Reshaping a minibinder against a RusA family endonuclease

The starting design is a helical minibinder of 92 residues: MSVSIEEAARFFRRVRRRVLREYGKSLSKEEREKMDRQFKMLVEMYERWKRRMEREGNPDPTFEEFLESRSAKFLAPYLEEWKEYLEEKKKQ

Its target is a RusA family crossover junction endodeoxyribonuclease from Verrucomicrobium, possibly one domain of it: MNQRLSFFIPGVPAPGGSKRFVGIGKKTKRAILVDAAGQKNKDWRTAVGWAAHEHFKGEVLTGALRVTFTFFMPRPKGHHGKRGLLPSAPAFPITRPDALKLARSTEDALTGIVWRDDAQVVDGGQKKRYADSCSAGCLVEIEELASHPFDTAPNTTRANPHLI

The predicted pose of the binder on its target:
Amino acid sequence: MNQRLSFFIPGVPAPGGSKRFVGIGKKTKRAILVDAAGQKNKDWRTAVGWAAHEHFKGEVLTGALRVTFTFFMPRPKGHHGKRGLLPSAPAFPITRPDALKLARSTEDALTGIVWRDDAQVVDGGQKKRYADSCSAGCLVEIEELASHPFDTAPNTTRANPHLI
Amino acid sequence: MSVSIEEAARFFRRVRRRVLREYGKSLSKEEREKMDRQFKMLVEMYERWKRRMEREGNPDPTFEEFLESRSAKFLAPYLEEWKEYLEEKKKQ
């Protein structure tokens, strides 16, 4: 009964931080939402909005959701030497931004496009990784846990290695 | 009072022309094609949002409401350009 969907949001993940909207280039009051022309605007929320609308064409989800974000952060240039990745380069990104802040920013930007309300997100989590074998971005994985008032909760007492 | 899908499309074509004037020489063919897909998607976004609002009981959802909606939060900067477009239309 559970539906699953996933999509990738290209771009450099960033926390929302501010509730103020900051447009493309402070000298231009007119927004540039086109990614090609907006290489000057690397706003993560804009990238989330475009990816969500491109990949999700259905009605806004209204049931309980499990949502997992995997953030792929760009490596700093200093992690590489002449022969590739330095042996001293860290395996995991342990600098700002925080994975929780990234997830909050991304979740907020998806609200109203994929689901009605953040309160629907009852399970899931976030991971922060380096983008070593992929572009920088975020993999979003969504599972509908219950979409009908009479659906019962999944049986969680079975031994299932994929339990979340 | 309400903005037709055709008028929203005209507005987005105006935005597209501005972007091409300002950045057109610096766009690759691939960037141009992505831009064109994004402008088409803007019209589709408004259409889907408008239909949803009508189903949910709003008999006359406006384009300004769309640009301020959670569905289009990342489009909020277009609100000023929309107002400019309306002022230009009043002079025609």

The binder's second helix lies across a target helix, with Q38, M41 and L42 against target W50 and M45 against target H53. In the loop before its fourth helix, binder F74 rests on target T46, G49, W50 and H53, while binder R70 and K73 form salt bridges with target D108.

All structures here are generated by a model, and the effects on binding are predicted from them, not measured. Each candidate changes the binder and is compared with the baseline, the best design up to that point.

What happens with Y23V/Q38N, which shortens side chains in the first and second helices?

Prediction: The candidate is about as likely to bind as the start, by the model, and the baseline stays. Asparagine at 38 still meets target W50 but loses the hydrogen bond to target D35. V23 grazes target R30, where tyrosine had no lasting partner. The binder shifts and picks up packing on target L33 and Q39, which may offset the lost bond.

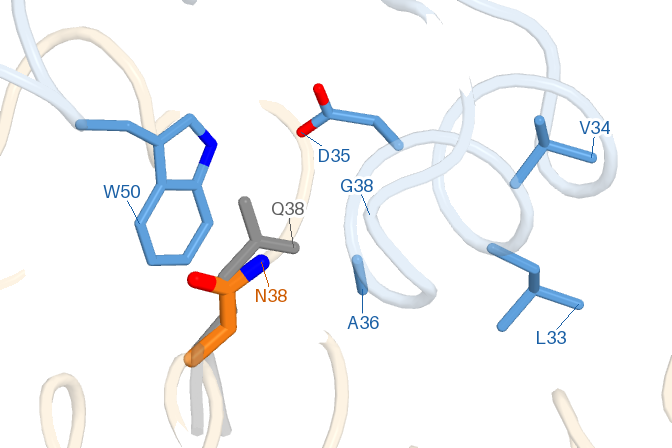
Q38N is shown with the old side chain in gray, the new one in orange, and target residues including D35, A36 and W50 in blue. Only one of the repeated predictions is pictured each time, with dashes for its possible hydrogen bonds; the text goes by what most predictions agree on, which may be fewer bonds.

How does Q38Y/L42Y, a pair of tyrosines in the second helix, fare?

Prediction: The model finds it far less likely to bind. Both original residues lean on target W50, and Q38 also bonds to target D35. The candidate cannot be placed reliably, so its contacts are unknown, but the bulky rings may crowd the tryptophan.

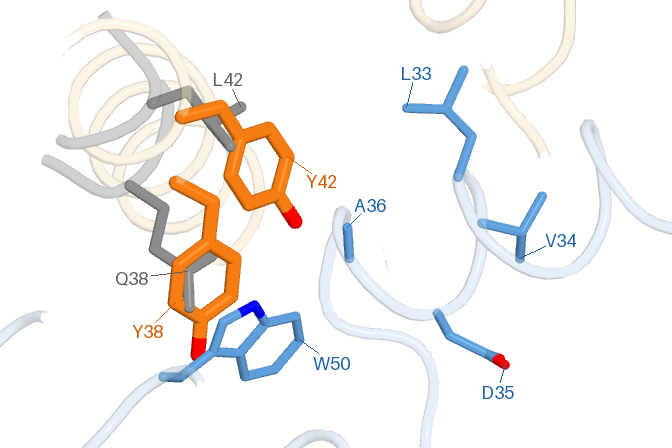
Q38Y/L42Y appears with target D35, A36 and W50.

What does R48A/E84Q do by removing charges from the second and fourth helices?

Prediction: Binding is less likely, by the model. Alanine removes a positive charge near target K57, and position 84 has no stable contact either way. Easing a repulsion would ordinarily help, but the binder moves and its R52 leaves target V60, which may cost more.

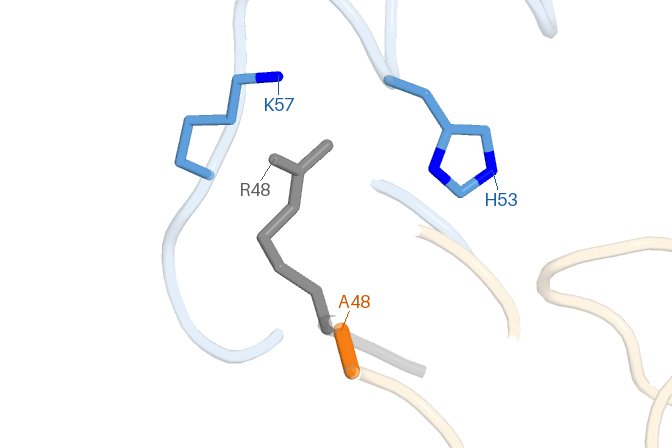
R48A is drawn with target H53 and K57.

What about M45I/Y78F, in those same helices?

Prediction: This candidate is more likely to bind, by the model, and becomes the baseline. I45 keeps methionine's place against target H53. Y78 only brushed target A31 and L33, whereas F78 settles against target L33, A36 and A37, and binder V19 also reaches that leucine. Dropping the hydroxyl plausibly suits this nonpolar patch, though the gain cannot be assigned to either change alone.

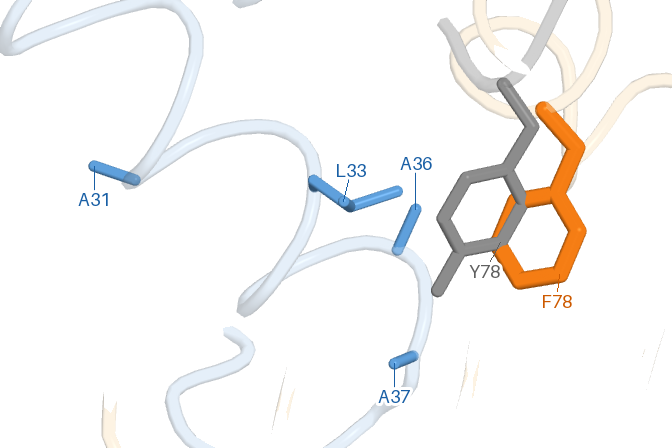
A close-up shows Y78F with target A31, L33, A36 and A37.

Where does L75E/F78V, in the binder's contact loop and fourth helix, lead?

Prediction: By the model, it is much less likely to bind than the new baseline. L75 lightly touched target A36 and W50, and F78 covered target L33, A36 and A37. No dependable arrangement emerges for the candidate. A carboxylate beside nonpolar surface and a valine too short to replace the ring could both be responsible.

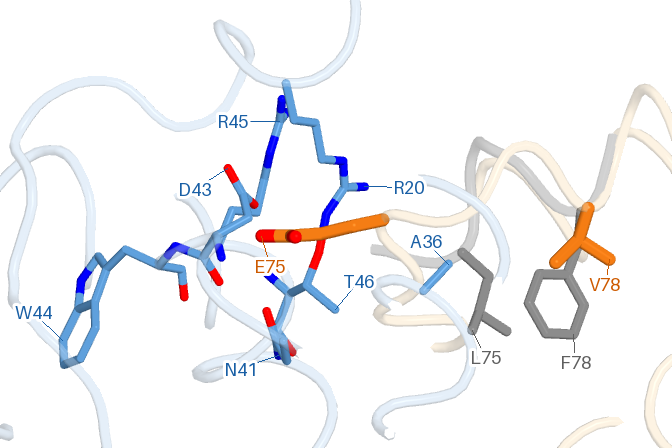
L75E/F78V is laid onto the baseline's pose, with target A36, N41, W44 and T46.

How does the design respond to R18F/P77Y, in the first and fourth helices?

Prediction: It becomes far less likely to bind, according to the model. R18 had no regular partner, while P77 fitted against target I32 and A36. Tyrosine may be too large for the space that compact proline fills, but the modelled complex is too uncertain to show this.

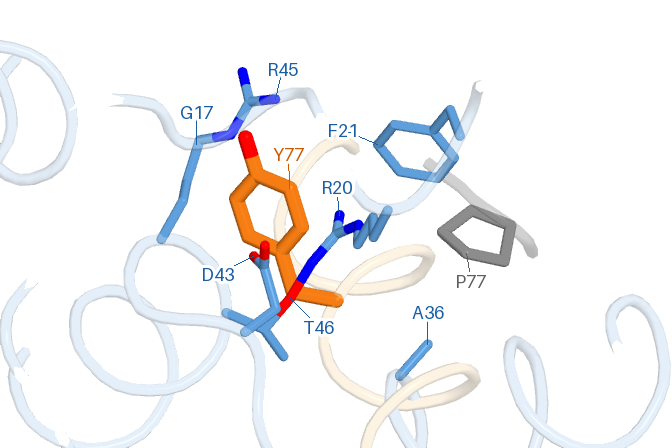
P77Y is overlaid on the baseline's pose, with target R20, F21 and A36.

What follows from E22K/F74R, which puts positive charges in the first helix and the contact loop?

Prediction: The model rates binding far less likely. K22 loses glutamate's salt bridge to target R30. R74 gives up the ring's packing on target T46, G49, W50 and H53. In a shifted pose it pairs with target D108 but also sits near the positive target R45. The new polar contacts apparently cannot repay these losses, which extend to packing on target I32 and L33.

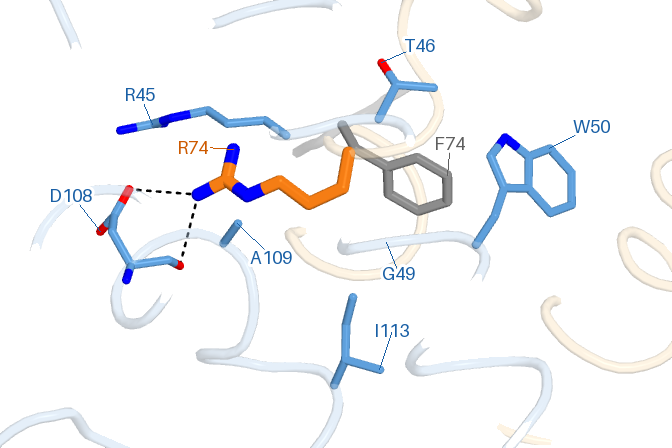
F74R is shown with target R45, T46, W50 and D108.

What is the effect of R48Q/R52N, further along the second helix?

Prediction: The candidate is much less likely to bind, by the model. R48 skimmed target H53 and K57, and Q48 skims target G58 and E59 instead. N52 lacks arginine's packing on target V60, and binder R70 loses its hydrogen bond to the backbone of target D108. Side-chain length may matter here, although these modest differences do not fully explain so large a drop.

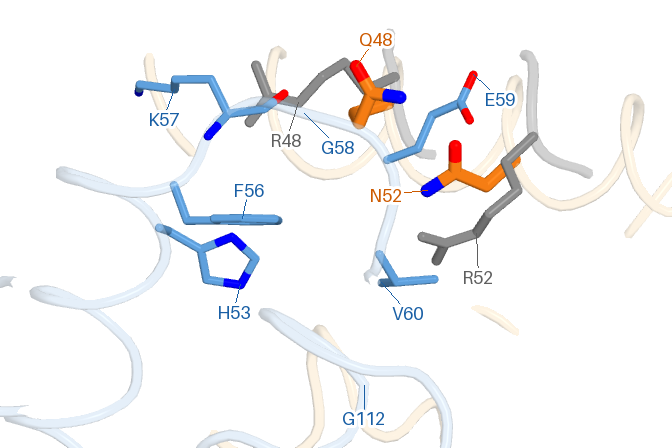
R48Q/R52N appears with target H53, K57, E59 and V60.

How does E56R/E81A, in the second and fourth helices, compare?

Prediction: It is less likely to bind, in the model's estimate. E56 lay at the edge of target R116, so arginine brings like charges together. Alanine at 81 no longer reaches target L33, on which glutamate rested. Either effect could contribute, and the binder also shifts.

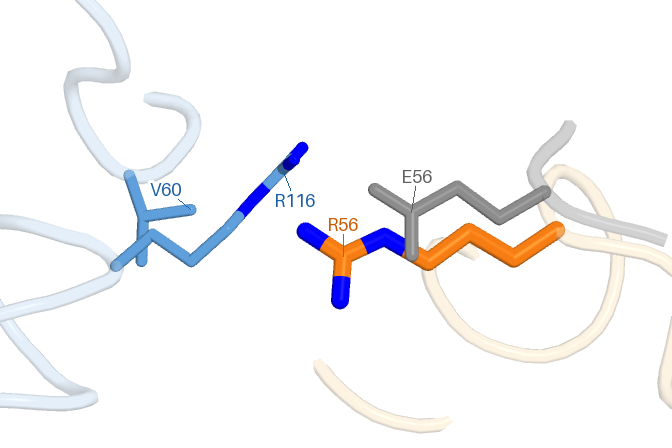
E56R is drawn with target V60 and R116.

What comes of R48N/R70F, in the second helix and the contact loop?

Prediction: Binding is far less likely, by the model, which finds no trustworthy placement. R48 made only glancing contacts, but R70 held target D108 through a salt bridge and a hydrogen bond to its backbone, and lay against target T111. A phenylalanine side chain can supply neither polar interaction, a plausible source of the loss.

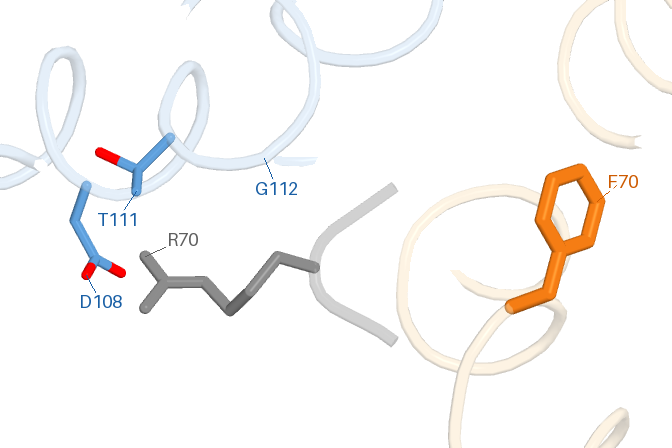
R70F is superimposed on the baseline's pose, with target D108, T111 and G112.

And F74L/E81Y, in the contact loop and fourth helix?

Prediction: The model makes this candidate much less likely to bind. L74 still meets target T46, G49 and W50 but misses H53, while Y81 preserves the contact with target L33. Binder K73 gains a bond to the backbone of target D108. The result suggests that position 74 needs a broad ring as well as hydrophobicity, though the tyrosine may share the blame.

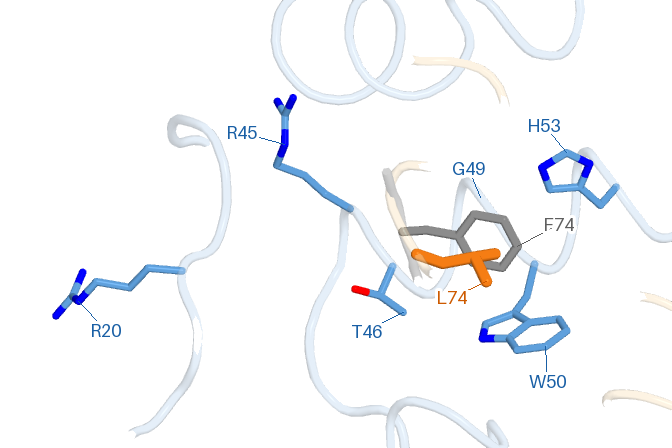
A close-up shows F74L with target T46, G49, W50 and H53.

What happens with Q38F/S71A, which replaces polar side chains in the second helix and the contact loop?

Prediction: It is far less likely to bind, by the model. F38 touches target A36 and W50 but forfeits the hydrogen bond that glutamine makes to target Q39 in this baseline. A71 keeps the backbone bond to target H53 and loses the bond to target G112. Binder L42 and F74 both come off target W50, so the added ring may displace existing packing.

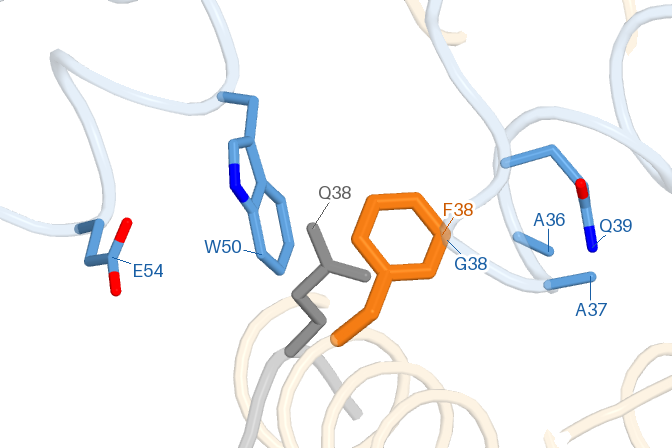
Q38F is shown with target A36, Q39 and W50.

How about L27R/E31A, in the first loop and early second helix?

Prediction: By the model, binding becomes much less likely. L27 and E31 made faint contact with target Q39, E31 also with target K40, and neither replacement finds a partner. Those small losses explain little. However, the binder shifts, and its V19, Y23 and P77 leave target L33, R30 and I32, which may matter more.

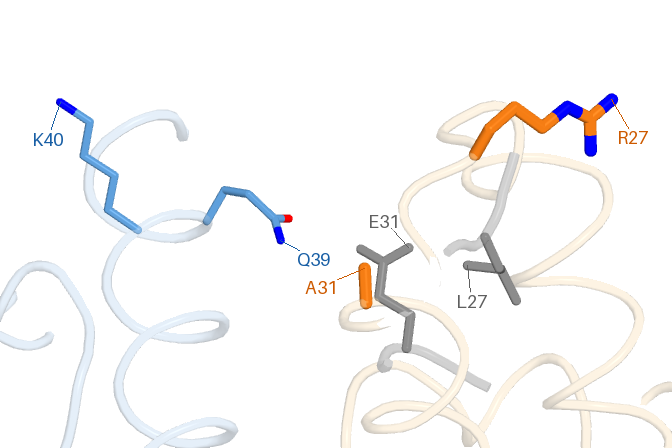
L27R/E31A appears with target Q39 and K40.

What does F74L/E84R give, pairing the loop leucine with a charge reversal in the fourth helix?

Prediction: The model judges it far less likely to bind. R84 loses glutamate's salt bridge to target K29. As the pose shifts, L74 leaves the ring's site to lie against target R45 and A109, and binder S71 releases target G112. This again points to phenylalanine at 74, without isolating its contribution.

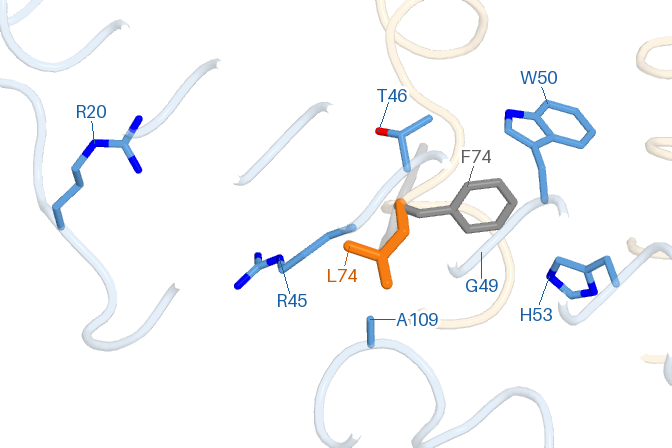
F74L is drawn with target R45, T46, W50 and A109.

How do the second-helix histidines of E31H/M41H fare?

Prediction: The candidate is less likely to bind, by the model. H31 trades passing contacts with target Q39 and K40 for packing and a hydrogen bond at target A37. But M41 spanned target W50, H53 and E54, whereas H41 merely grazes target K57, and the binder shifts. Flexible, nonpolar methionine probably follows that surface better.

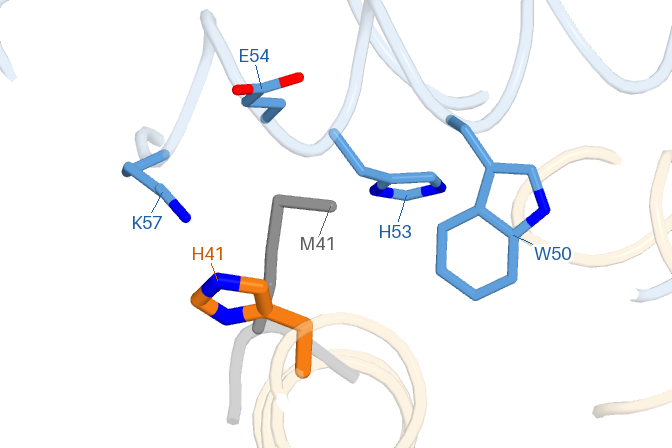
A close-up shows M41H with target W50, H53, E54 and K57.

What results from S71I/E81H, in the contact loop and fourth helix?

Prediction: Binding is less likely, according to the model. I71 keeps the backbone bond to target H53 and adds packing there, but has no hydroxyl to bond with target G112. H81 loses touch with target L33, and in the shifted pose binder R70 loses its bond to the backbone of target D108. The added packing seems not to compensate.

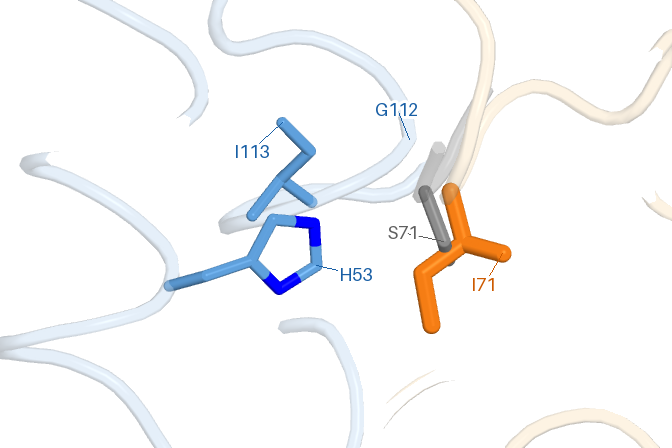
S71I is shown with target H53, G112 and I113.

What does Y23E/Q38R do by adding charges to the first and second helices?

Prediction: It is more likely to bind, by the model, and becomes the baseline. E23 keeps tyrosine's contact with target V34 but not R30. R38 stays on target W50 and replaces the bond to target Q39 with hydrogen bonds to target N41 and the backbone of G38, plus a salt bridge to target E54. Arginine's long stem and charged tip appear to suit this mixed surface, although the changes are only tested together.

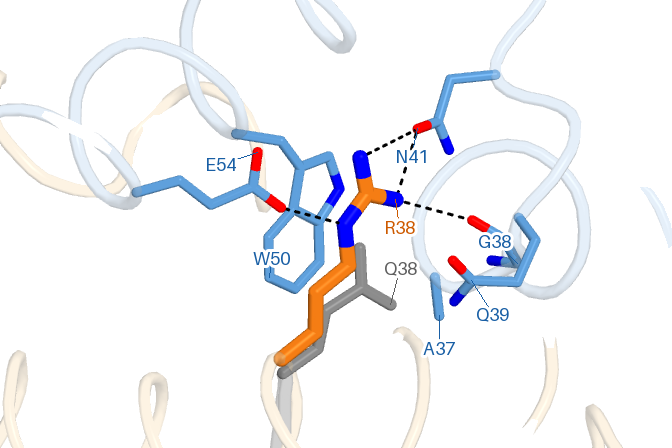
Q38R appears with target G38, Q39, N41, W50 and E54.

The best design carries Y23E/Q38R/M45I/Y78F. By the model, it is far more likely to bind than the start, and its interface is predicted with confidence: MSVSIEEAARFFRRVRRRVLREEGKSLSKEEREKMDRRFKMLVEIYERWKRRMEREGNPDPTFEEFLESRSAKFLAPFLEEWKEYLEEKKKQ

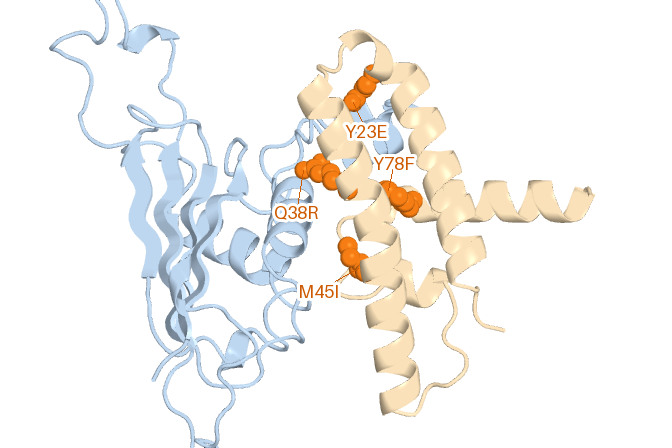
The whole final complex is shown with the target in pale blue, the binder in pale orange, and the side chains that differ from the start as orange spheres.

The predictions favor a binder that covers the target helix bearing W50 and H53 with nonpolar side chains: phenylalanine at binder position 74, methionine at 41, leucine at 42 and isoleucine at 45. Beside them, position 38 appears best served by arginine, which can lie on the tryptophan while reaching polar partners. A second patch, around target I32, L33, A36 and A37, suits the binder's compact P77 and aromatic F78, supported by V15, V19 and E81.

Around these patches, the predictions favor keeping binder S71, the basic R70 and K73 near target D108, the binder's arginines at 48 and 52, and acidic side chains facing target K29 and R30. They disfavor aromatic rings at binder positions 38, 70 and 77, leucine or arginine at 74, and a positive charge beside target R116. Because every change comes paired with another, these preferences for individual positions remain inferences.